# Editing a nanobody against a bacterial N-acetyltransferase

The starting design was a 118-residue nanobody, modelled with all three of its complementarity-determining regions (CDRs) against a patch of helices and loops on a bacterial N-acetyltransferase. All structures and binding outcomes described here were computed, and none was measured.

Target sequence: MEGEFYIATEREKMDTPFIHKYLSENSYWAKGRTMELVLKSMENSLCFGVFNKNDQQVAFARLVTDYVVFAWLMDVFVDSEYASQGIGKMLVRHIVQLPELRNVNGIGLRTNDAHGFYEKFGFEKISEPQTWMLRKNK

Starting design: EVQLVESGGGLVQAGGSLRLSCAASGSNLGISFNRWYRQAPGKQRELVASISPGGNTNYVDSVKGRFTISRDNAENTLYLQMNSLKPEDTAVYYCWDLPNELTDDTYWGQGTQVTVSS

Structure prediction before any mutation:
Amino acid sequence: MEGEFYIATEREKMDTPFIHKYLSENSYWAKGRTMELVLKSMENSLCFGVFNKNDQQVAFARLVTDYVVFAWLMDVFVDSEYASQGIGKMLVRHIVQLPELRNVNGIGLRTNDAHGFYEKFGFEKISEPQTWMLRKNK
Amino acid sequence: EVQLVESGGGLVQAGGSLRLSCAASGSNLGISFNRWYRQAPGKQRELVASISPGGNTNYVDSVKGRFTISRDNAENTLYLQMNSLKPEDTAVYYCWDLPNELTDDTYWGQGTQVTVSS
């Protein structure tokens, strides 16, 4: 499948209407997210887009990181019309192999339904959940 | 393992209504992509309706306003309400499930026959 899809990280290549529509309308985790909030999250993340040969965006992910201590993978999706073509695997493999993260101990994420998929890339359930704390705003 | 079982097909006169059901196990339809497809004799299988994890629905033009796709999360069941049926709606209808778009796994039901008589 060489050359059918490519990854880009330039903000100007990101199809923001596509990303917003998917997150706001199709996702279970970001339903109703406004364009303003999508743009703000992208401005504060390292963004990844997957594009087909016609330069149309078919997948997205963003990584919140300081390149030193913390990395958190968020808003990962593939357009359902392009499912079953290995795009999710291509995208996540690229991210976990980033040389920019060489100093970070690991990449975190949360998922309701894709544990088996992420385990193929070395993700594991947190072994010491008692060391994690959350303060809810609401 | 994901299993999909359709029901609710049958013979109906033109102008009538049917509701198709697709009961799922091994997948949570509330966070899946789901579709109904149909295949008439001698034709290729075609998309009829879709519903996203977030609840966004889409329809092929020939069924807009007549068909409604929906889910009951408590019953883990996908529905297709078909009203104002026409003879050209005659086909085998298939339920389709993509549990997660990051993977390559999709699942099909066995199909249910809908026959619309004039």
């Amino acid at each position: 499948m060489e050359g059918e899809f490519y990854i880009a990280t330039e903000r100007e290549k990101m199809d923001t209407p596509f990303i917003h529509k998917y997150l706001s309308e199709n996702s279970y985790w970001a339903k109703g997210r406004t364009m303003e909030l999508v743009l703000k999250s992208m401005e504060n993340s390292l963004c990844f887009g997957v594009f087909n040969k016609n330069d149309q965006q078919v997948a997205f992910a963003r990584l919140v990181t300081d390149y030193v201590v913390f990395a958190w993978l968020m808003d990962v999706f593939v357009d359902s019309e392009y499912a079953s073509q290995g795009i999710g695997k291509m995208l996540v493999r690229h991210i976990v192999q980033l040389p920019e993260l060489r100093n970070v101990n690991g990449i975190g994420l949360r998922t309701n339904d894709a544990h088996g998929f992420y385990e193929k890339f070395g993700f594991e359930k947190i072994s010491e959940p008692q060391t994690w704390m959350l303060r809810k705003n609401k | 393992e994901v299993q999909l079982v359709e029901s609710g097909g049958g013979l109906v006169q033109a102008g009538g209504s049917l509701r198709l059901s697709c009961a799922a196990s091994g997948s949570n339809l509330g966070i899946s992509f789901n579709r109904w497809y149909r295949q008439a004799p001698g034709k290729q299988r075609e998309l009829v309706a879709s519903i996203s994890p977030g609840g966004n629905t889409n329809y092929v033009d020939s069924v807009k306003g007549r068909f409604t796709i929906s889910r009951d999360n408590a019953e883990n069941t996908l529905y297709l309400q078909m009203n104002s049926l026409k003879p050209e709606d005659t086909a085998v209808y298939y339920c389709w499930d993509l549990p997660n778009e990051l993977t390559d796994d999709t699942y099909w039901g066995q199909g249910t026959q809908v026959t619309v008589s004039s």

Residues are numbered sequentially along each chain. In CDR1, I31 and F33 lay against target tyrosines, and R35 formed a salt bridge with target E81. CDR2 gathered around target E25 and N26, while CDR3 reached across the target's V76 to G86 stretch and its D113, F117 and Y118. Each step edited the baseline, meaning the best design up to that point.

## 1. F33W

Binder F33, which rested against target Y22, N26 and S80, was enlarged to tryptophan. Of the two designs, the variant was predicted to be the better binder by far, and it became the baseline.

W33 kept those neighbours and added a hydrogen bond to target Y22, while binder R35 gained one to target S80. The indole probably suited this site by combining a broad aromatic face with an NH donor that phenylalanine lacks.

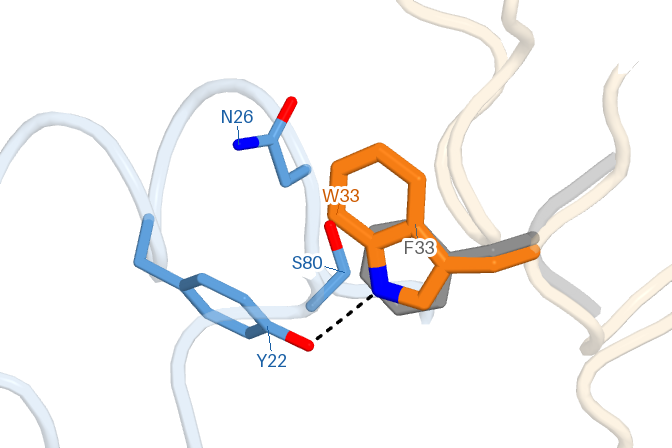
F33W is shown with the old side chain in gray, the new one in orange, and target Y22, N26 and S80 in blue. Throughout, dashed lines are the polar contacts of just the one model drawn; the text goes by what most predictions agree on, which may be fewer bonds.

## 2. P53W

In CDR2, tryptophan replaced P53, which touched target Y28. Predicted affinity fell sharply, and the baseline stood.

W53 reached target Y22, N26 and F77, but the hydrogen bond between binder W33 and target Y22 disappeared, as did the contacts of binder N56 with target E25 and N26. The large ring may have intruded on a surface that its neighbours already served.

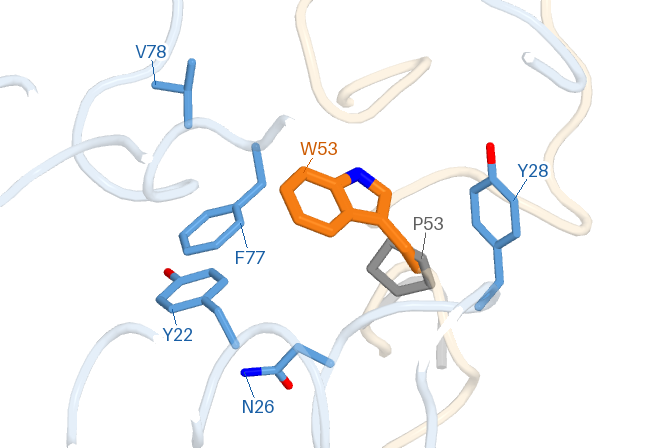
P53W is shown with target Y22, N26, Y28 and F77.

## 3. I31W

Binder I31, lying against target Y28 and D113, was changed to tryptophan. Following I31W, the target was expected to be bound about as well as by the baseline, so isoleucine stayed.

W31 retained both partners and extended to target N112. The added contact evidently brought no net benefit.

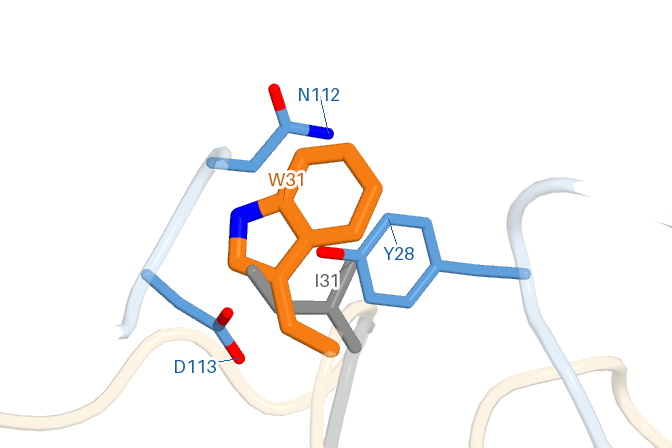
I31W is shown beside target Y28, N112 and D113.

## 4. I31N and L102Y

This step combined I31N, beside target Y28 and D113, with L102Y in CDR3, where leucine nestled among target V76, F77, F117 and Y118. Modelled engagement of the target waned, and neither edit was kept.

Binder N31 hydrogen-bonded to target D113, while binder N100 lost its bond to that residue. Y102 bonded to the backbone of target V76 and met A114, but left Y118. Burying more polar groups may have been costly, although the loss could not be assigned to either edit.

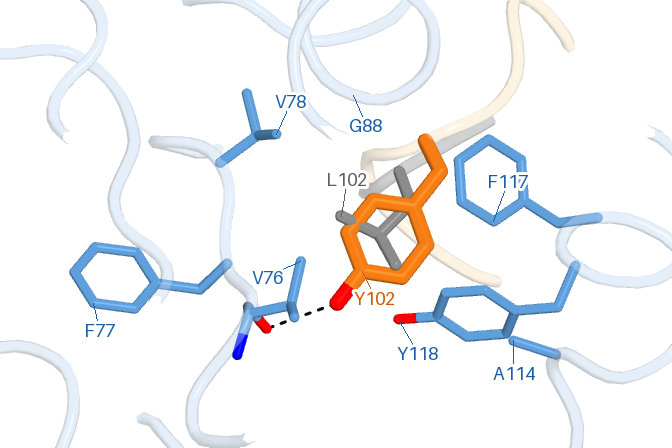
L102Y is shown among target V76, F77, A114, F117 and Y118.

## 5. T103A and D104E

Adjacent CDR3 residues changed together through T103A and D104E. The threonine had touched target F117, and the aspartate had hydrogen-bonded with target S84 and G86. Between baseline and variant, the better predicted binder was the variant, and both edits were carried forward.

A103 settled against target V78 and A83 and made a backbone hydrogen bond with S84. Binder E104 reached target F117 and bonded to the backbone of G88 and K89, near the start of a helix, where carboxylates are often welcome. Binder E101 also gained a backbone bond with target V78, though it lost its bond to Y22. The loop appeared to have reseated, but this step alone could not apportion the credit.

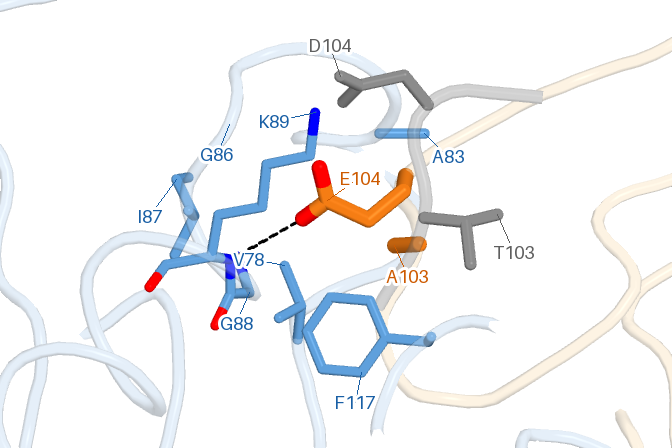
T103A and D104E are shown with target V78, A83, G88, K89 and F117.

## 6. S52R

Arginine replaced S52 of CDR2, which hydrogen-bonded to both the side chain and backbone of target N26. Computed affinity dropped steeply, and serine was retained.

R52 kept the side-chain bond but not the backbone one. Binder W33 also lost touch with target Y22, and binder P53 with target Y28, suggesting that the long side chain had pried this region away.

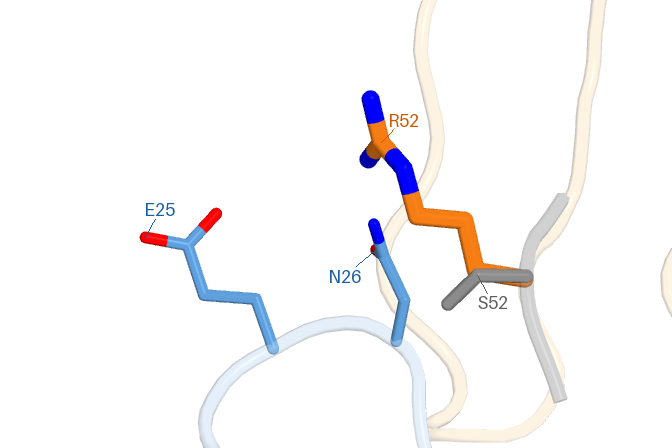
S52R is shown next to target E25 and N26.

## 7. I31Y

Binder I31, by now in contact with target Y28, N112 and D113, was changed to tyrosine. With this edit, the target was predicted to be bound better than before, and I31Y joined the baseline.

Y31 touched the same residues. Elsewhere, binder N56 regained target E25, while binder E104 lost its bond to the backbone of target K89. A phenol ring may have fitted this surface better than isoleucine or the bulkier tryptophan, but the contacts alone did not explain the difference.

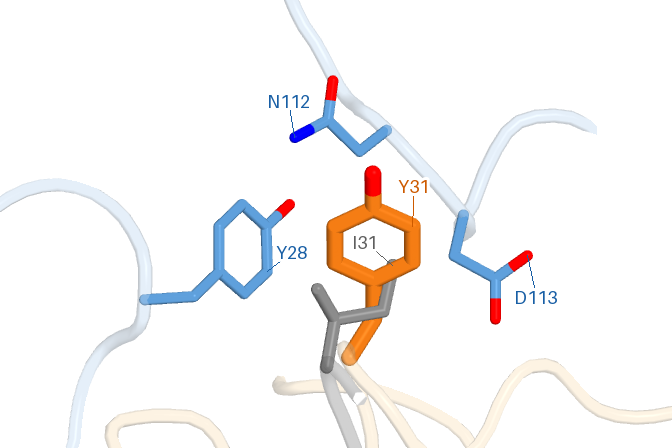
I31Y is shown against target Y28, N112 and D113.

## 8. T106V

T106 in CDR3, which only grazed target A83 and S84, was replaced by valine. Predicted engagement persisted essentially unchanged, and the edit was not adopted.

V106 was just as peripheral, so exchanging a hydroxyl for a methyl group probably mattered little.

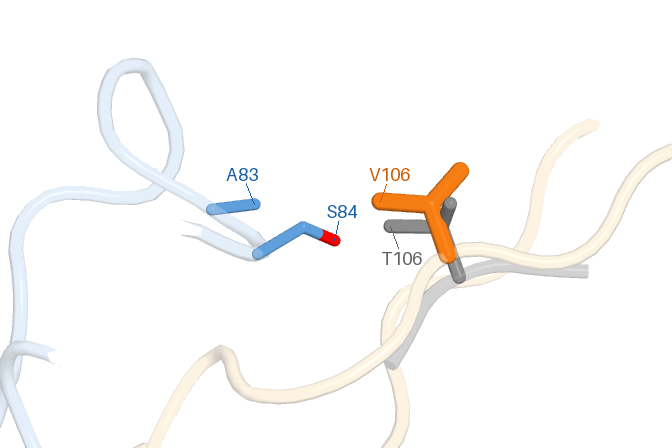
T106V is shown near target A83 and S84.

## 9. E104D

Binder E104, hydrogen-bonded to target S84 and G88 and resting against K89 and F117, was returned to aspartate. Neither design emerged as the better predicted binder, so glutamate remained.

D104 gave up those hydrogen bonds but formed a salt bridge with target K89, a plausible compensation. This tolerance suggested that the gain in step 5 owed more to T103A, although the baseline had since acquired Y31.

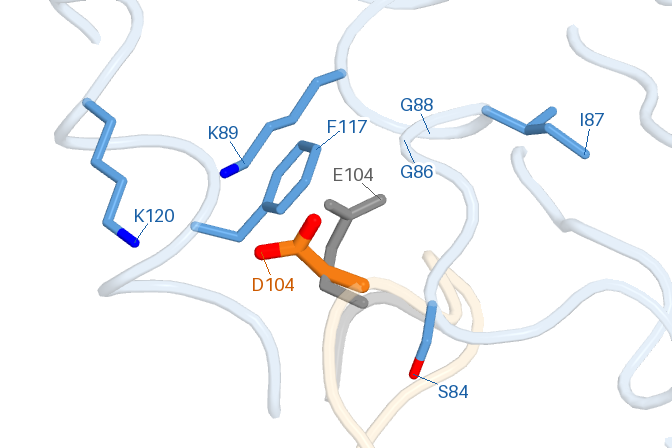
E104D is shown with target S84, G88, K89 and F117.

## 10. A103F

Phenylalanine replaced binder A103, which lay against target V78 and A83 and shared a backbone bond with S84. Predicted affinity went down, and alanine was kept.

F103 lay against target A114 and F117 instead, and binder E101 lost its backbone bond to target V78. The ring probably could not fit the space alanine had occupied, forcing a different seating.

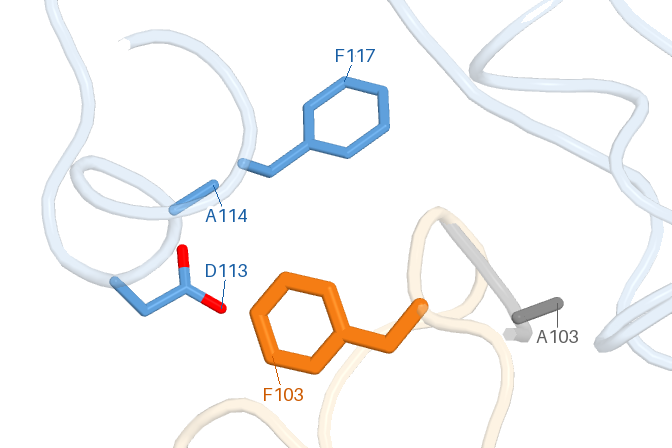
A103F is shown with target D113, A114 and F117, with the old binder laid onto the new pose.

## 11. L102K

Binder L102, in contact with target F117 and Y118, was changed to lysine. Following L102K, the target was expected to be bound less well, and the baseline was unchanged.

K102 kept both neighbours, reached target V76 and hydrogen-bonded to Y118. These gains probably did not repay the cost of taking a charged amine from water into a largely hydrophobic pocket.

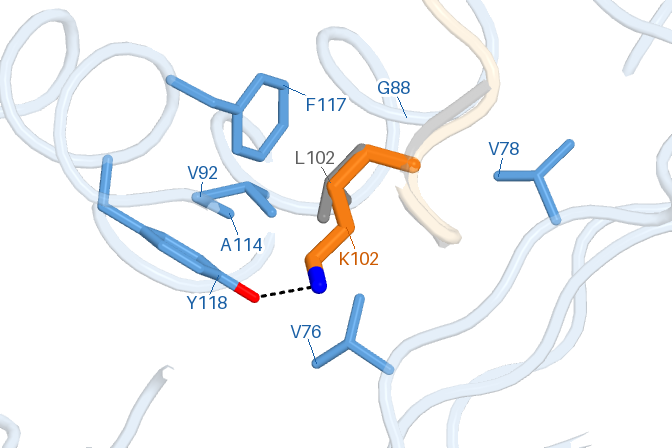
L102K is shown among target V76, V78, F117 and Y118.

## 12. G54R

G54 in CDR2, whose backbone bonded to that of target N26, was replaced by arginine. Engagement weakened in the model, and the edit was dropped.

R54 preserved the backbone bond and touched target E25 and K31, but brought its positive charge close to that lysine. Repulsion may have contributed, along with the loss of hydrogen bonds from binder S52 and N56 to target N26.

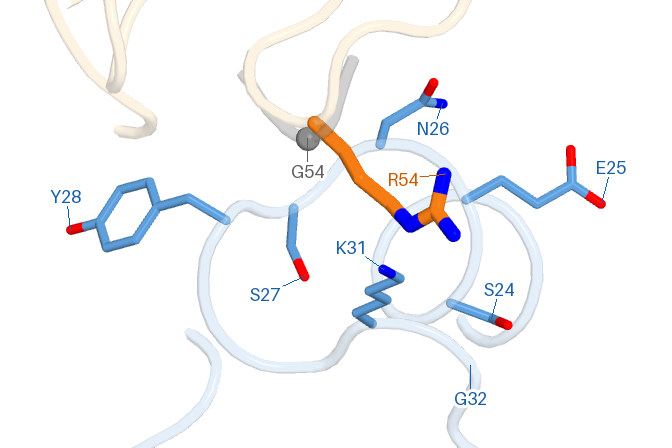
G54R is shown beside target E25, N26 and K31.

## 13. S52N

Binder S52, still bonded to the side chain and backbone of target N26, was changed to asparagine. Of the pair, the baseline was the better predicted binder and was retained.

N52 held the side chain of target N26, but its backbone partner shifted to E25, and binder N56 lost its bond to target N26. Even a modest enlargement seemed to disturb this network.

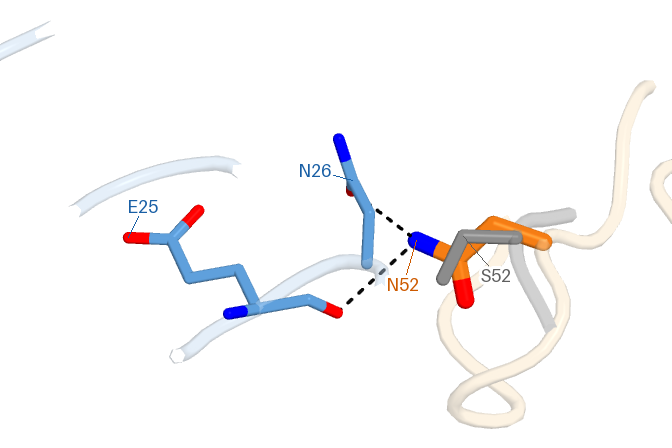
S52N is shown with target E25 and N26.

## 14. A103W

Tryptophan replaced binder A103, which was tucked against target V78 and A83 and bonded to S84. Predicted affinity declined greatly, and alanine again stayed.

W103 lost those interactions and merely brushed target S84. As with phenylalanine, the likely cause was lack of room, and this larger ring found no substitute surface.

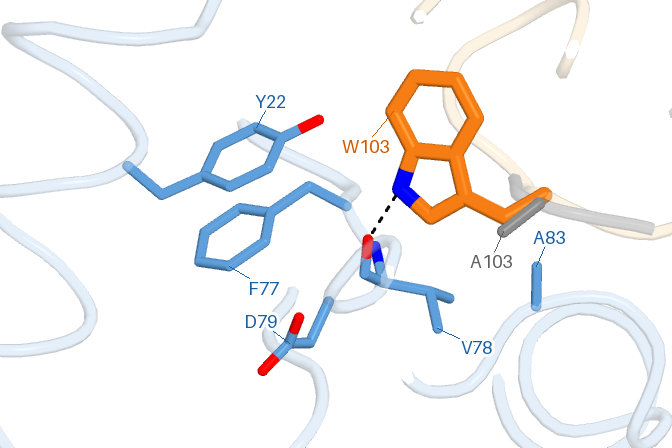
A103W is shown with target Y22, F77, V78 and A83.

## 15. S52Y

Binder S52, the hydrogen-bonding partner of target N26, was changed to tyrosine. After this edit, the target was predicted to be bound far less well than by the baseline, which was kept.

Y52 touched target N26 without bonding to it, and binder W33 separated from target Y22. The resemblance to S52R suggested that bulk here also disrupted CDR1.

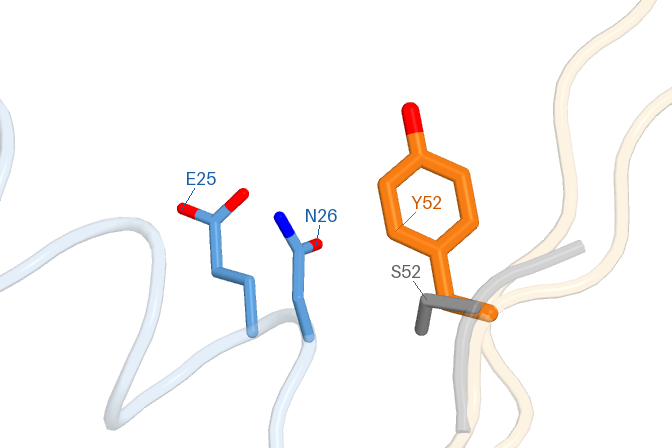
S52Y is shown alongside target E25 and N26.

## 16. L102M

Methionine replaced binder L102 at its contact with target F117 and Y118. Computed engagement held about steady, and leucine remained.

M102 additionally reached target V76, G88 and A114, but binder E101 and A103 lost their contacts with target V78. A flexible nonpolar chain appeared acceptable, with its gains perhaps offset along the loop.

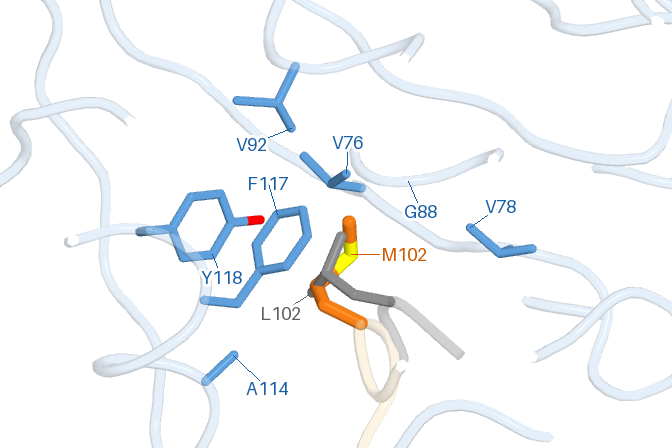
L102M is shown among target V76, G88, A114, F117 and Y118.

## 17. N100F

N100 in CDR3, now only skimming target D113 and A114, was changed to phenylalanine. The baseline was by far the better predicted binder of the two, and the edit was discarded.

F100 lay against target A114 and F117, neighbouring binder residues gained contacts, and only the contact of binder N56 with target E25 was lost elsewhere. These changes did not account for so large a decline.

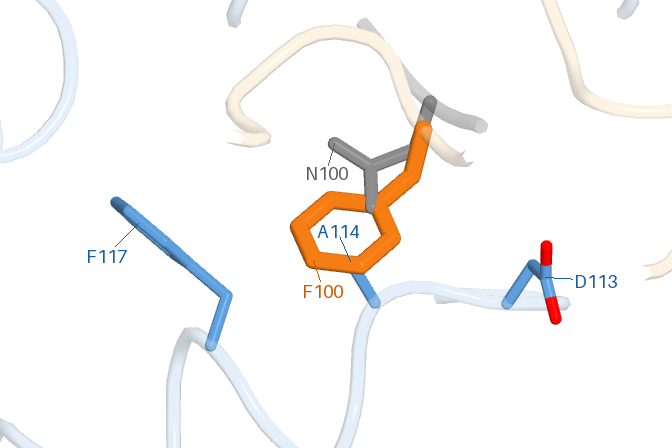
N100F is shown with target D113, A114 and F117.

## The resulting design and the target's preferences

The best design overall carried I31Y, F33W, T103A and D104E. It was predicted to bind far better than the starting design, with moderate confidence in the modelled interface.

Final design: EVQLVESGGGLVQAGGSLRLSCAASGSNLGYSWNRWYRQAPGKQRELVASISPGGNTNYVDSVKGRFTISRDNAENTLYLQMNSLKPEDTAVYYCWDLPNELAEDTYWGQGTQVTVSS

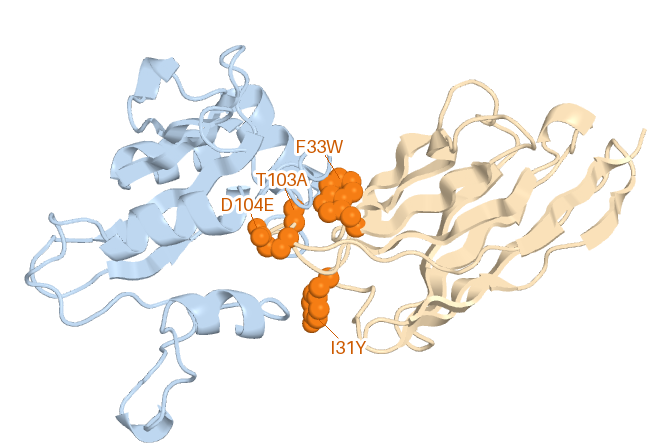
The final complex is shown with the target in pale blue, the binder in pale orange, and side chains that differ from the start as orange spheres.

In CDR1, the predictions favored tryptophan at position 33, covering and hydrogen-bonding to target Y22, and tyrosine at 31 against target Y28, N112 and D113. Binder R35 paired with target E81, although it was never varied. In CDR2, they favored the compact S52, P53 and G54, which preserved the hydrogen bonds around target N26.

In CDR3, the predictions favored a nonpolar leucine or methionine at 102 against target F117 and Y118, and a small alanine at 103 beside target V78 and A83. Either acidic residue served at 104, near target K89. They disfavored larger side chains at binder positions 52, 53 and 103, the positively charged residues tried at 54 and 102, and phenylalanine at 100, even where these edits created new contacts.